# Mutating a minibinder against a predicted acetyltransferase

Target sequence (a predicted acetyltransferase, possibly a single domain): MQPKKTQSENPDFRSLVARLDAELAARDGEDHAFYNQFNGVEALGRVVVLYNGAVPAGCGALKPFGEDAVEIKRMYTLPAHRGRGVASRVLKELEAWAREDGFSRVVLETGKRQPEAIALYEKHGYLRIPNYPPYEGVDNSVCFEKRFGRLQPEAPEGREAPGGGSSGNPEQ

Starting binder (63 residues): SKSPKQILQELFVIAVKEEGMEMGDAFTLFRKLYEEAKESGKASPELIKGFEELLDIVLNLMR

Co-folded model of the target and the binder:
């Protein structure tokens, strides 16, 4: 599988996000229309799309988070490609990109009802942190962090914090 | 004949798309309104459920 570093206007990323939103919509048709009001609204400058041949199998993105961190957003794996390490590969590519650009940590929020996402991030060295805004006081949210250092003179920092909950796992 | 959920969704769209609120700030505002409605003891079950469904959807949009 081949990773591509791109940005949020990439049509394959937009298609994957549209499918993510469709999967997350409630059975009510109004929810689908509501998701569509916001589909593609956020500009994201760091996007990874993972291709299996010509097929965009999964994606994820980084959003700036203060000066020294990025937040994982929009993790999604197509149902037909789940259980094949797509989410783990996307996560590794996003982390490598964050390191290359000099960030020292990666953060994320996911739902407490997303055990596959939680397990993925814990497996990759993310640790629970206090919820950051806008998730402060949100009982159904858990926030994670992974520290990997910006090539500081000392050893790399400990690993904490995972990112947005859809599709880090086969279950997406 | 709009449900509470539909009304709340329309208000959320107005907050973000017409008023220009960041989605996280709008989420925080609507969560505060939800908690106030719950604490009042006077909000209908349909209104409470409408808030809960909206906030779940917005969490997904922010992820």
């Amino acid at each position: 599988m081949q990773p591509k570093k791109t940005q949020s206007e990439n049509p394959d990323f937009r298609s994957l996000v549209a499918r993510l939103d469709a999967e997350l919509a409630a059975r009510d048709g109004e929810d689908h229309a509501f998701y569509n009001q916001f589909n593609g609204v956020e500009a994201l400058g760091r996007v990874v799309v993972l291709y299996n041949g010509a097929v965009p199998a999964g994606c994820g993105a980084l959003k700036p988070f203060g000066e020294d961190a990025v937040e994982i957003k929009r993790m999604y794996t197509l149902p037909a490609h789940r259980g094949r390490g797509v989410a783990s590969r996307v996560l590794k590519e996003l982390e490598a990109w964050a390191r290359e650009d000099g960030f020292s940590r990666v953060v994320l929020e996911t739902g407490k009802r997303q055990p596959e996402a939680i397990a993925l991030y814990e497996k990759h060295g993310y640790l629970r942190i206090p919820n950051y805004p806008p998730y402060e006081g949100v009982d159904n949210s858990v926030c994670f962090e992974k520290r990997f250092g910006r090539l500081q003179p000392e050893a790399p920092e400990g690993r904490e914090a995972p990112g947005g909950g859809s599709s880090g796992n086969p279950e997406q | 004949s709009k449900s509470p959920k539909q009304i709340l969704q329309e208000l959320f769209v107005i907050a973000v798309k017409e008023e220009g609120m960041e989605m996280g700030d709008a989420f925080t505002l609507f969560r505060k309104l939800y908690e106030e409605a719950k604490e009042s003891g006077k909000a209908s079950p349909e209104l409470i459920k409408g808030f809960e469904e909206l906030l779940d959807i917005v969490l997904n949009l922010m992820r």

In the starting model, the binder's first and third helices met a helical stretch of the target bearing Phe34, Tyr35 and Phe38. Its second helix lay against the target loop running from Pro134 to Val138, and its C-terminus reached the target's Lys73, Arg74 and Glu109.

All structures and effects on binding came from a predictive model, not from measurement. Each mutant was made from the running best, initially the starting binder, and compared with it.

## 1. Leu61Asn and Arg63Tyr

Leu61, in helix 3, lay against the target's Phe34, Tyr35 and Phe38. The terminal Arg63 formed a salt bridge with target Glu109 and a backbone hydrogen bond with target Arg74. Replacing both greatly reduced predicted binding, and the pair was dropped.

Of the three rings, Asn61 touched only Tyr35, while Tyr63 moved to target Leu20 and Leu24. Losing nonpolar burial and losing the charge pair could each have contributed.

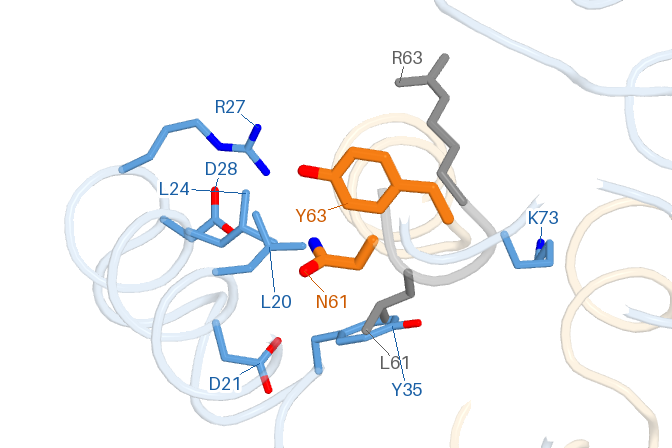
Leu61Asn and Arg63Tyr near target Leu20, Leu24 and Tyr35, with old side chains in gray, new ones in orange and target residues in blue. The close-ups each come from a single predicted structure, whose polar contacts are dashed; only those that persist from model to model count as bonds in the text.

## 2. Val16Phe and Lys17Arg

In helix 1, Val16 touched target Phe38, while Lys17 rested on target Gln37 and Phe38 and hydrogen-bonded to the Gln37 backbone. Predicted binding was unchanged, so the running best stood.

Phe16 additionally reached target Val41. Arg17 kept the hydrogen bond but lost the packing, so gains and losses may have canceled.

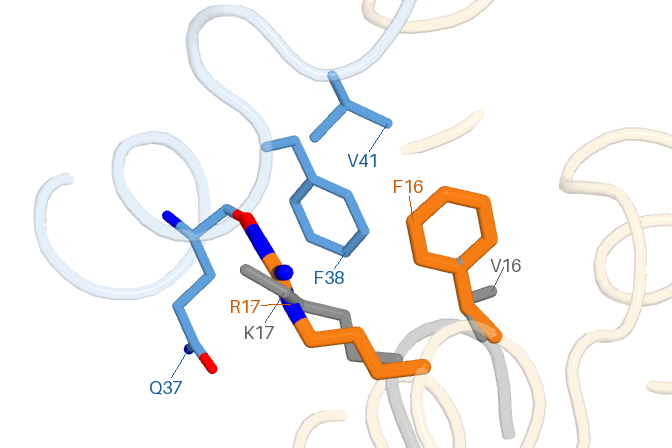
Val16Phe and Lys17Arg beside target Gln37, Phe38 and Val41.

## 3. Met62Phe

Met62, at the end of helix 3, nestled against target Pro134 and Tyr135, its backbone hydrogen-bonded to target Lys73. The mutant scored below the running best and was set aside.

Phe62 had the same partners, but the binder's Leu61 lost touch with target Phe34, and its Arg63 fitted less closely against target Glu109. A rigid ring probably displaced neighbors that flexible methionine accommodated.

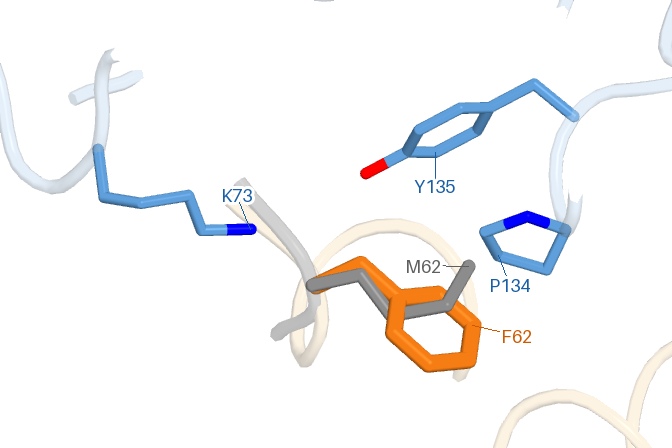
Met62Phe with target Lys73, Pro134 and Tyr135.

## 4. Arg63Trp

This mutation replaced only the terminal arginine, the charge partner of target Glu109. It was predicted to be harmful and was not kept.

Trp63 retained the backbone bond to target Arg74, touched target Leu20 and Gln114, and hydrogen-bonded to the Glu109 backbone. These contacts apparently could not make up for the salt bridge.

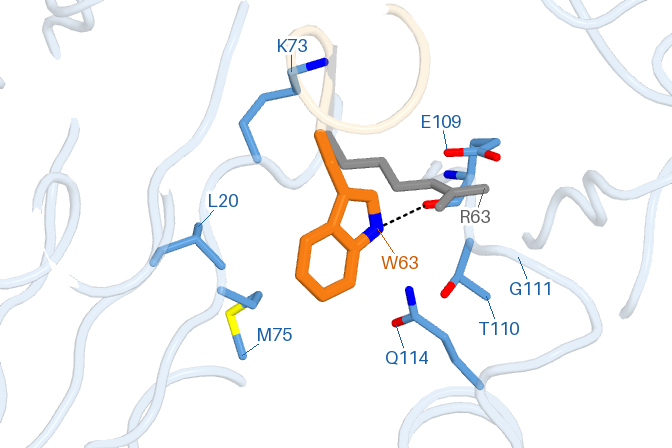
Arg63Trp among target Leu20, Glu109 and Gln114.

## 5. Val13Ala

Val13, in helix 1, pressed against target Phe34, Gln37 and Phe38. With alanine there, predicted binding improved, and this mutant became the running best.

Ala13 only grazed Gln37 and Phe38, while the binder's Phe27 gained contact with target Pro134. The smaller side chain may have let the binder settle more comfortably, and alanine also favors helices more than valine does.

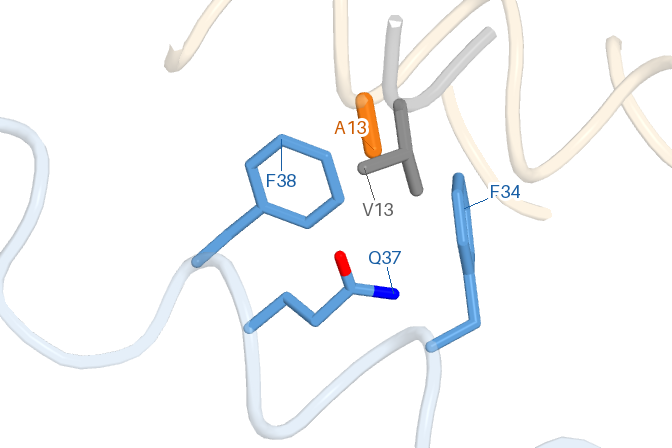
Val13Ala facing target Phe34, Gln37 and Phe38.

## 6. Arg63Gln

Arg63, still paired with target Glu109, was exchanged for a neutral polar residue. The mutant was predicted to bind more weakly and was discarded.

Gln63 hydrogen-bonded to Glu109 and kept the backbone bond to target Arg74. Together with the tyrosine and tryptophan mutants, this suggested that the positive charge itself mattered.

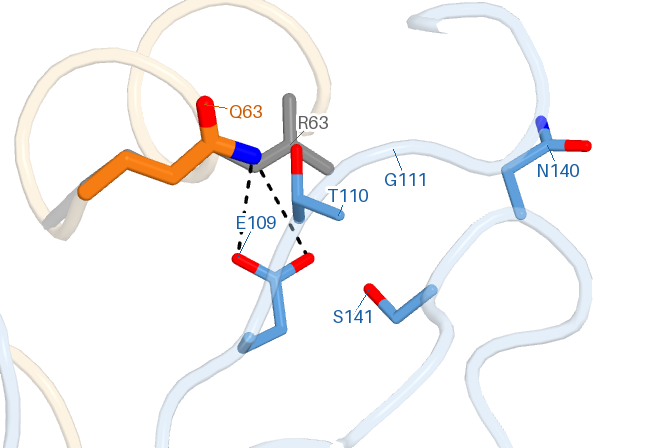
Arg63Gln near target Glu109, Thr110 and Gly111.

## 7. Met62Glu

Glutamate replaced the methionine lying against target Pro134 and Tyr135. The change was predicted to be severely damaging and was not adopted.

Glu62 formed a salt bridge with target Lys73 but left both Pro134 and Tyr135. A carboxylate is costly to strip of water, and the new ion pair probably could not replace the nonpolar contact.

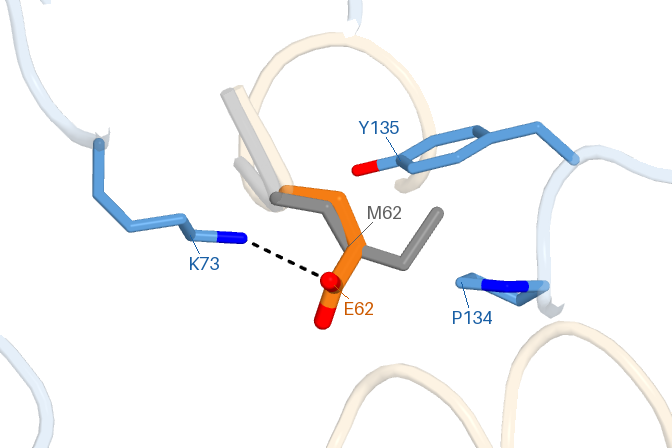
Met62Glu beside target Lys73, Pro134 and Tyr135.

## 8. Met62Val

The same methionine, next to target Pro134 and Tyr135, was shortened to a branched residue. This mutant scored below the running best, so methionine stayed.

Val62 still touched both, but the binder lost Arg63's backbone bond to target Arg74 and Leu54's contact with target Phe34. All three replacements were consistent with a need for a long, flexible, nonpolar side chain.

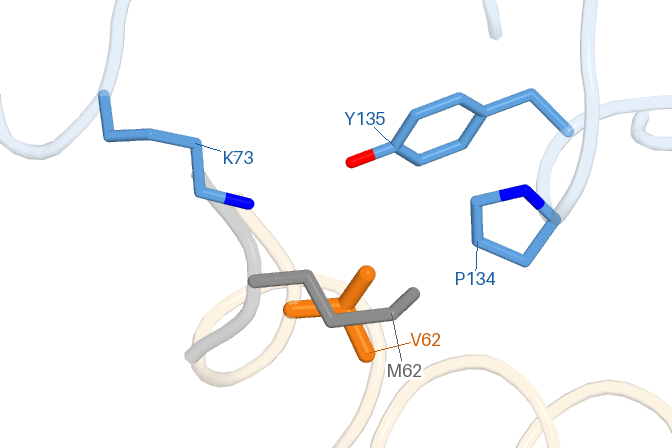
Met62Val with target Lys73, Pro134 and Tyr135.

## 9. Phe12Glu

Phe12, in helix 1, sat against the rings of target Phe34 and Phe38. Predicted binding fell sharply with glutamate, and the mutation was rejected.

Glu12 touched target Phe34 and Gln37 but not Phe38. The binder's Lys5 and Gln9 lost their bonds to target Asp31, and its Lys17 lost the bond to Gln37. A charge in this aromatic cluster likely unsettled the whole helix.

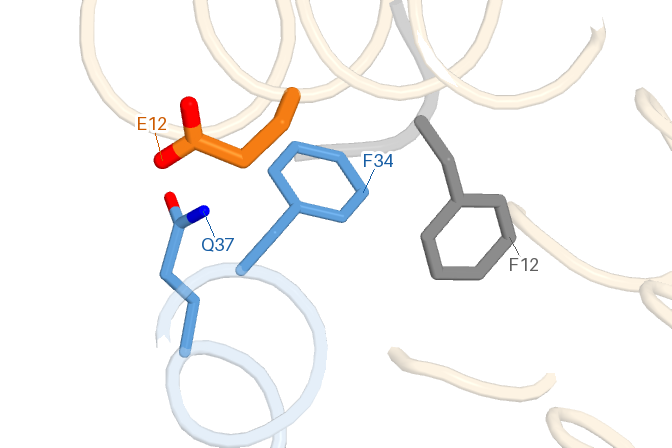
Phe12Glu near target Phe34 and Gln37, with the old binder laid onto the new pose.

## 10. Lys5Arg

Lys5, early in helix 1, made a salt bridge with target Asp31. Arginine was predicted to be harmless but no better, and lysine was retained.

Arg5 made the same bridge, suggesting that either positive side chain could serve.

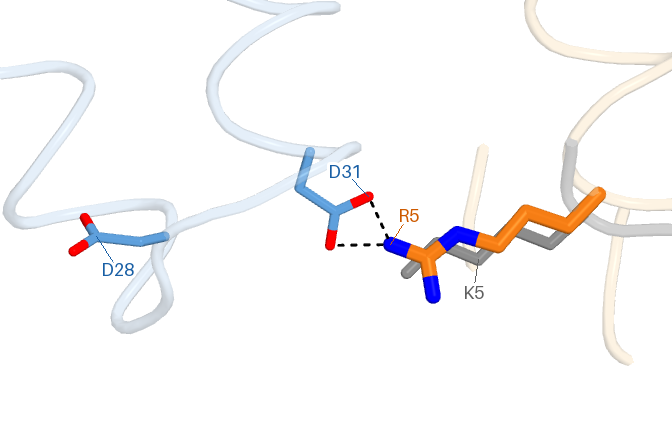
Lys5Arg near target Asp28 and Asp31.

## 11. Phe27Lys and Ile57Met

Phe27, in helix 2, covered target Pro134 and Val138, while Ile57, in helix 3, touched target Asp31, Phe34 and Tyr35. The double mutant scored far below the running best and was abandoned.

Met57 kept its partners and added a backbone hydrogen bond to Tyr35. Lys27 lost Val138, and the binder's Met62 lost target Tyr135. Weaker nonpolar cover of that loop was a plausible cause, although neither mutation was tested alone.

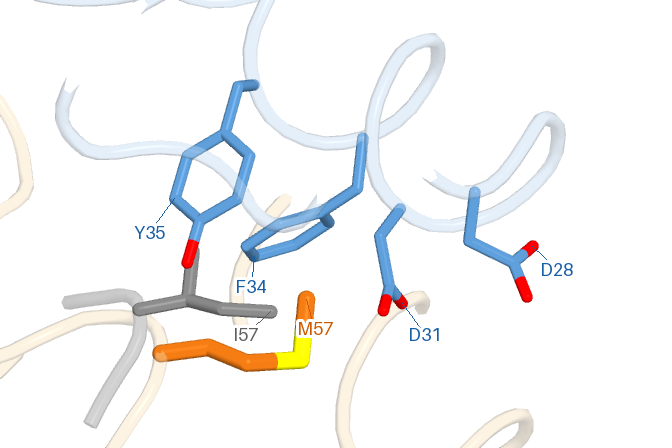
Ile57Met with target Asp31, Phe34 and Tyr35.

## 12. Gln9Phe and Met23Gln

Gln9, in helix 1, hydrogen-bonded to target Asp31 and touched target Phe34. Met23, in helix 2, touched target Phe38. The pair was predicted to be tolerated, without benefit, and was not carried forward.

Phe9 kept only the Phe34 contact, and Gln23 just brushed target Val41 and Glu42. The binder's Glu22 gained a salt bridge with target Lys63. The lost contacts may have been minor, or offset by this gain.

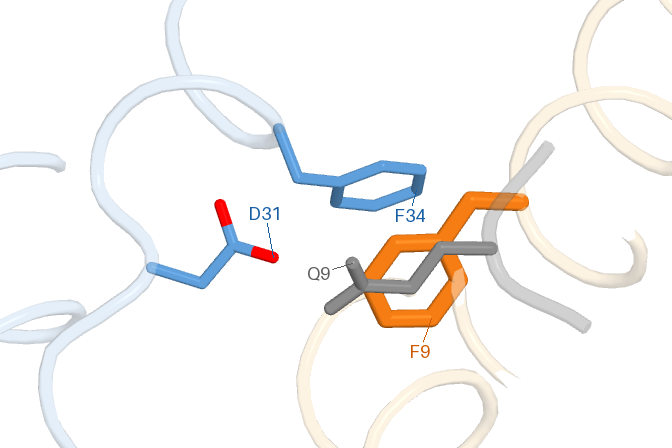
Gln9Phe beside target Asp31 and Phe34.

## 13. Leu59Pro and Leu61Ile

In helix 3, Leu59 touched target Tyr135 and Val138, and Leu61 lay against target Phe34, Tyr35 and Phe38. This mutant was predicted to bind more tightly and became the running best, with both mutations joining Val13Ala.

Ile61 kept the aromatic contacts and added a backbone hydrogen bond to target Arg74, while Pro59 made only glancing contact with target Glu109 and Tyr135. Elsewhere, the binder's Lys5 switched from target Asp31 to Glu30, its Gln9 and Lys17 lost their hydrogen bonds, and its Glu22 paired with target Lys63 while nearing the like-charged Glu42. Proline may have reshaped the helix end to suit the site, but neither mutation could be credited alone.

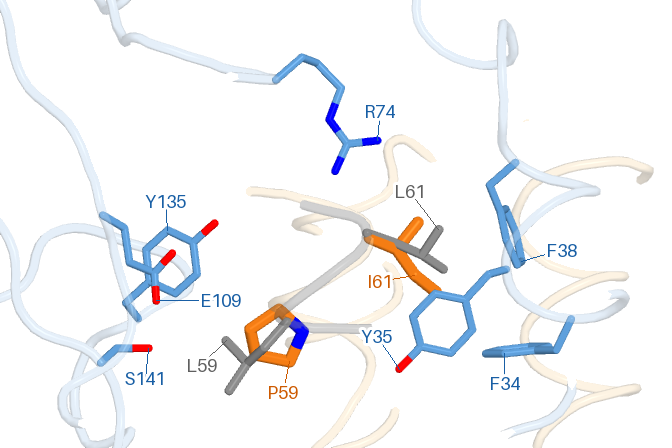
Leu59Pro and Leu61Ile with target Phe34, Tyr35, Phe38, Arg74 and Tyr135.

## 14. Gln9Leu and Leu54Met

Gln9 in helix 1 and Leu54 in helix 3 both touched target Phe34. Mutating them together reduced predicted binding, so neither change was kept.

Leu9 held on to Phe34, but Met54 made no lasting contact with the target, and the binder's Ile61 lost its backbone bond to target Arg74. Thinner packing around Phe34 may have been responsible.

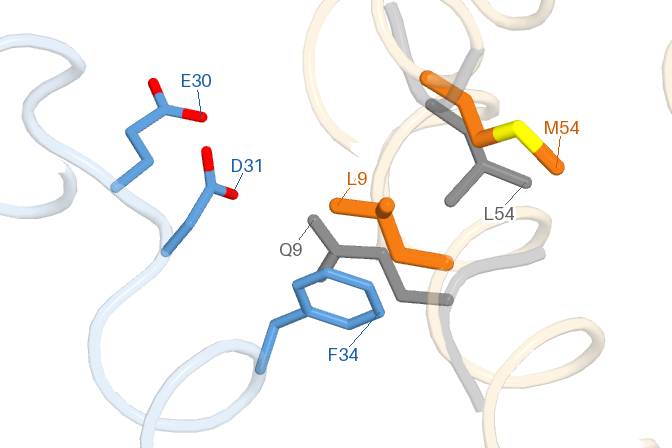
Gln9Leu and Leu54Met near target Glu30, Asp31 and Phe34.

## 15. Glu35Lys

The binder's Glu35, in helix 2, had no persistent partner on the target. Reversing its charge left predicted binding unchanged, and the running best stayed as it was.

Lys35 found no partner either, as would be expected away from the interface.

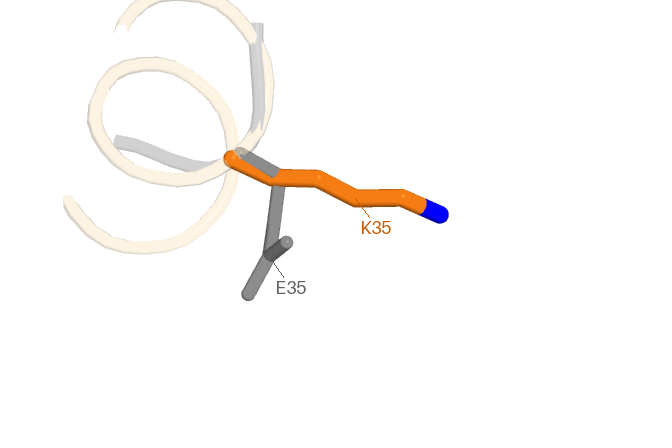
Glu35Lys, with no target residue close enough to be drawn.

## 16. Leu54Met

Leu54, in contact with target Phe34, was now mutated by itself. The substitution was predicted to be harmful and was left out.

Met54 again failed to hold Phe34, and the binder's Ile57 lost contact with target Glu30. This mutation was thus enough to lower predicted binding without Gln9Leu, perhaps because branched leucine fitted against the ring better.

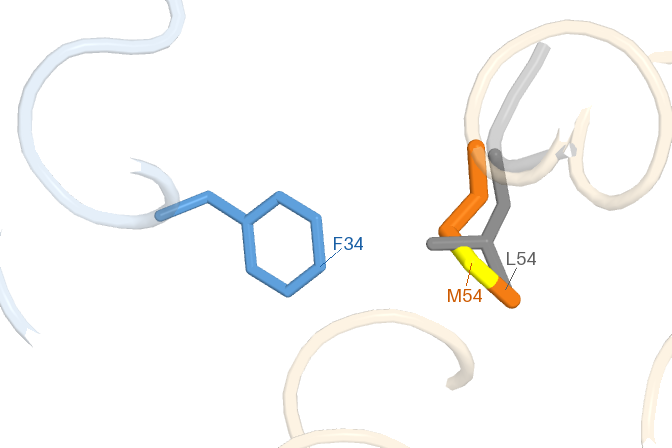
Leu54Met beside target Phe34.

## 17. Glu22Val and Phe27Asp

Glu22, in the loop before helix 2, paired with target Lys63 and lay close to target Glu42. Phe27 covered target Pro134 and Val138. The mutant scored far below the running best and was dropped.

The model could not place this binder reliably, so no new contacts could be read. As in mutant 11, a charge replaced Phe27 at a nonpolar patch, a plausible cause, though Glu22Val also removed a salt bridge.

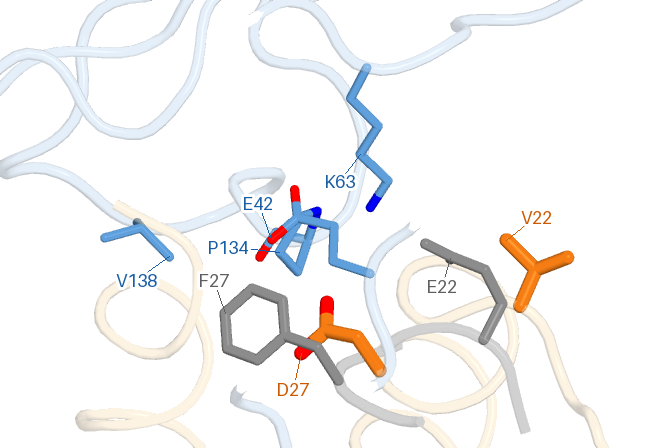
Glu22Val and Phe27Asp with target Glu42, Lys63, Pro134 and Val138.

## The final design

Mutant 13 was the best overall, carrying Val13Ala, Leu59Pro and Leu61Ile. It scored above the starting binder, and its interface was modeled with confidence.

Final sequence: SKSPKQILQELFAIAVKEEGMEMGDAFTLFRKLYEEAKESGKASPELIKGFEELLDIVPNIMR

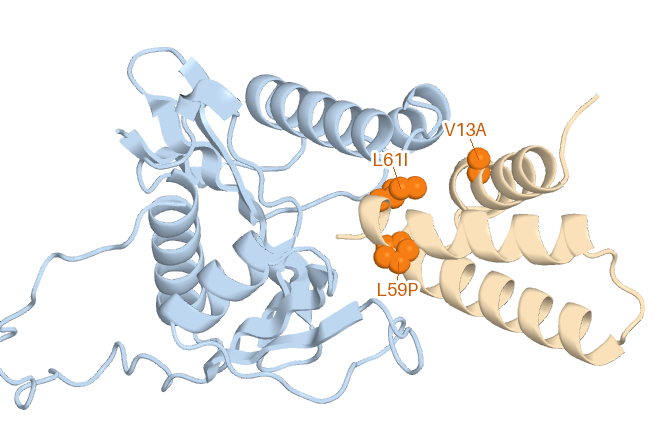
The whole final complex, with the target in pale blue, the binder in pale orange and side chains differing from the start as orange spheres.

## What this target wants

The predictions favor nonpolar cover for the target's Phe34, Tyr35 and Phe38, supplied by the binder's Phe12, Leu54, Ile57 and Ile61. Next to these rings, small alanine is preferred to valine at binder position 13. Isoleucine at 61 and proline at 59 are supported only as a pair.

At the target's Pro134 to Val138 loop, the predictions favor flexible methionine at binder position 62 and probably a large nonpolar residue at 27, although Phe27 was never changed alone. The binder should end in arginine, which pairs with target Glu109 while nearby backbone groups bond to target Lys73 and Arg74.

Binder positions 5 and 35 tolerated the changes tried, as did the pairs 16 with 17 and 9 with 23. The changes to avoid, on these predictions, are a negative charge at 12 or 62, a ring or short branched side chain at 62, methionine at 54 and a neutral residue at 63. Charges at 27 and a polar residue at 61 are also suspect.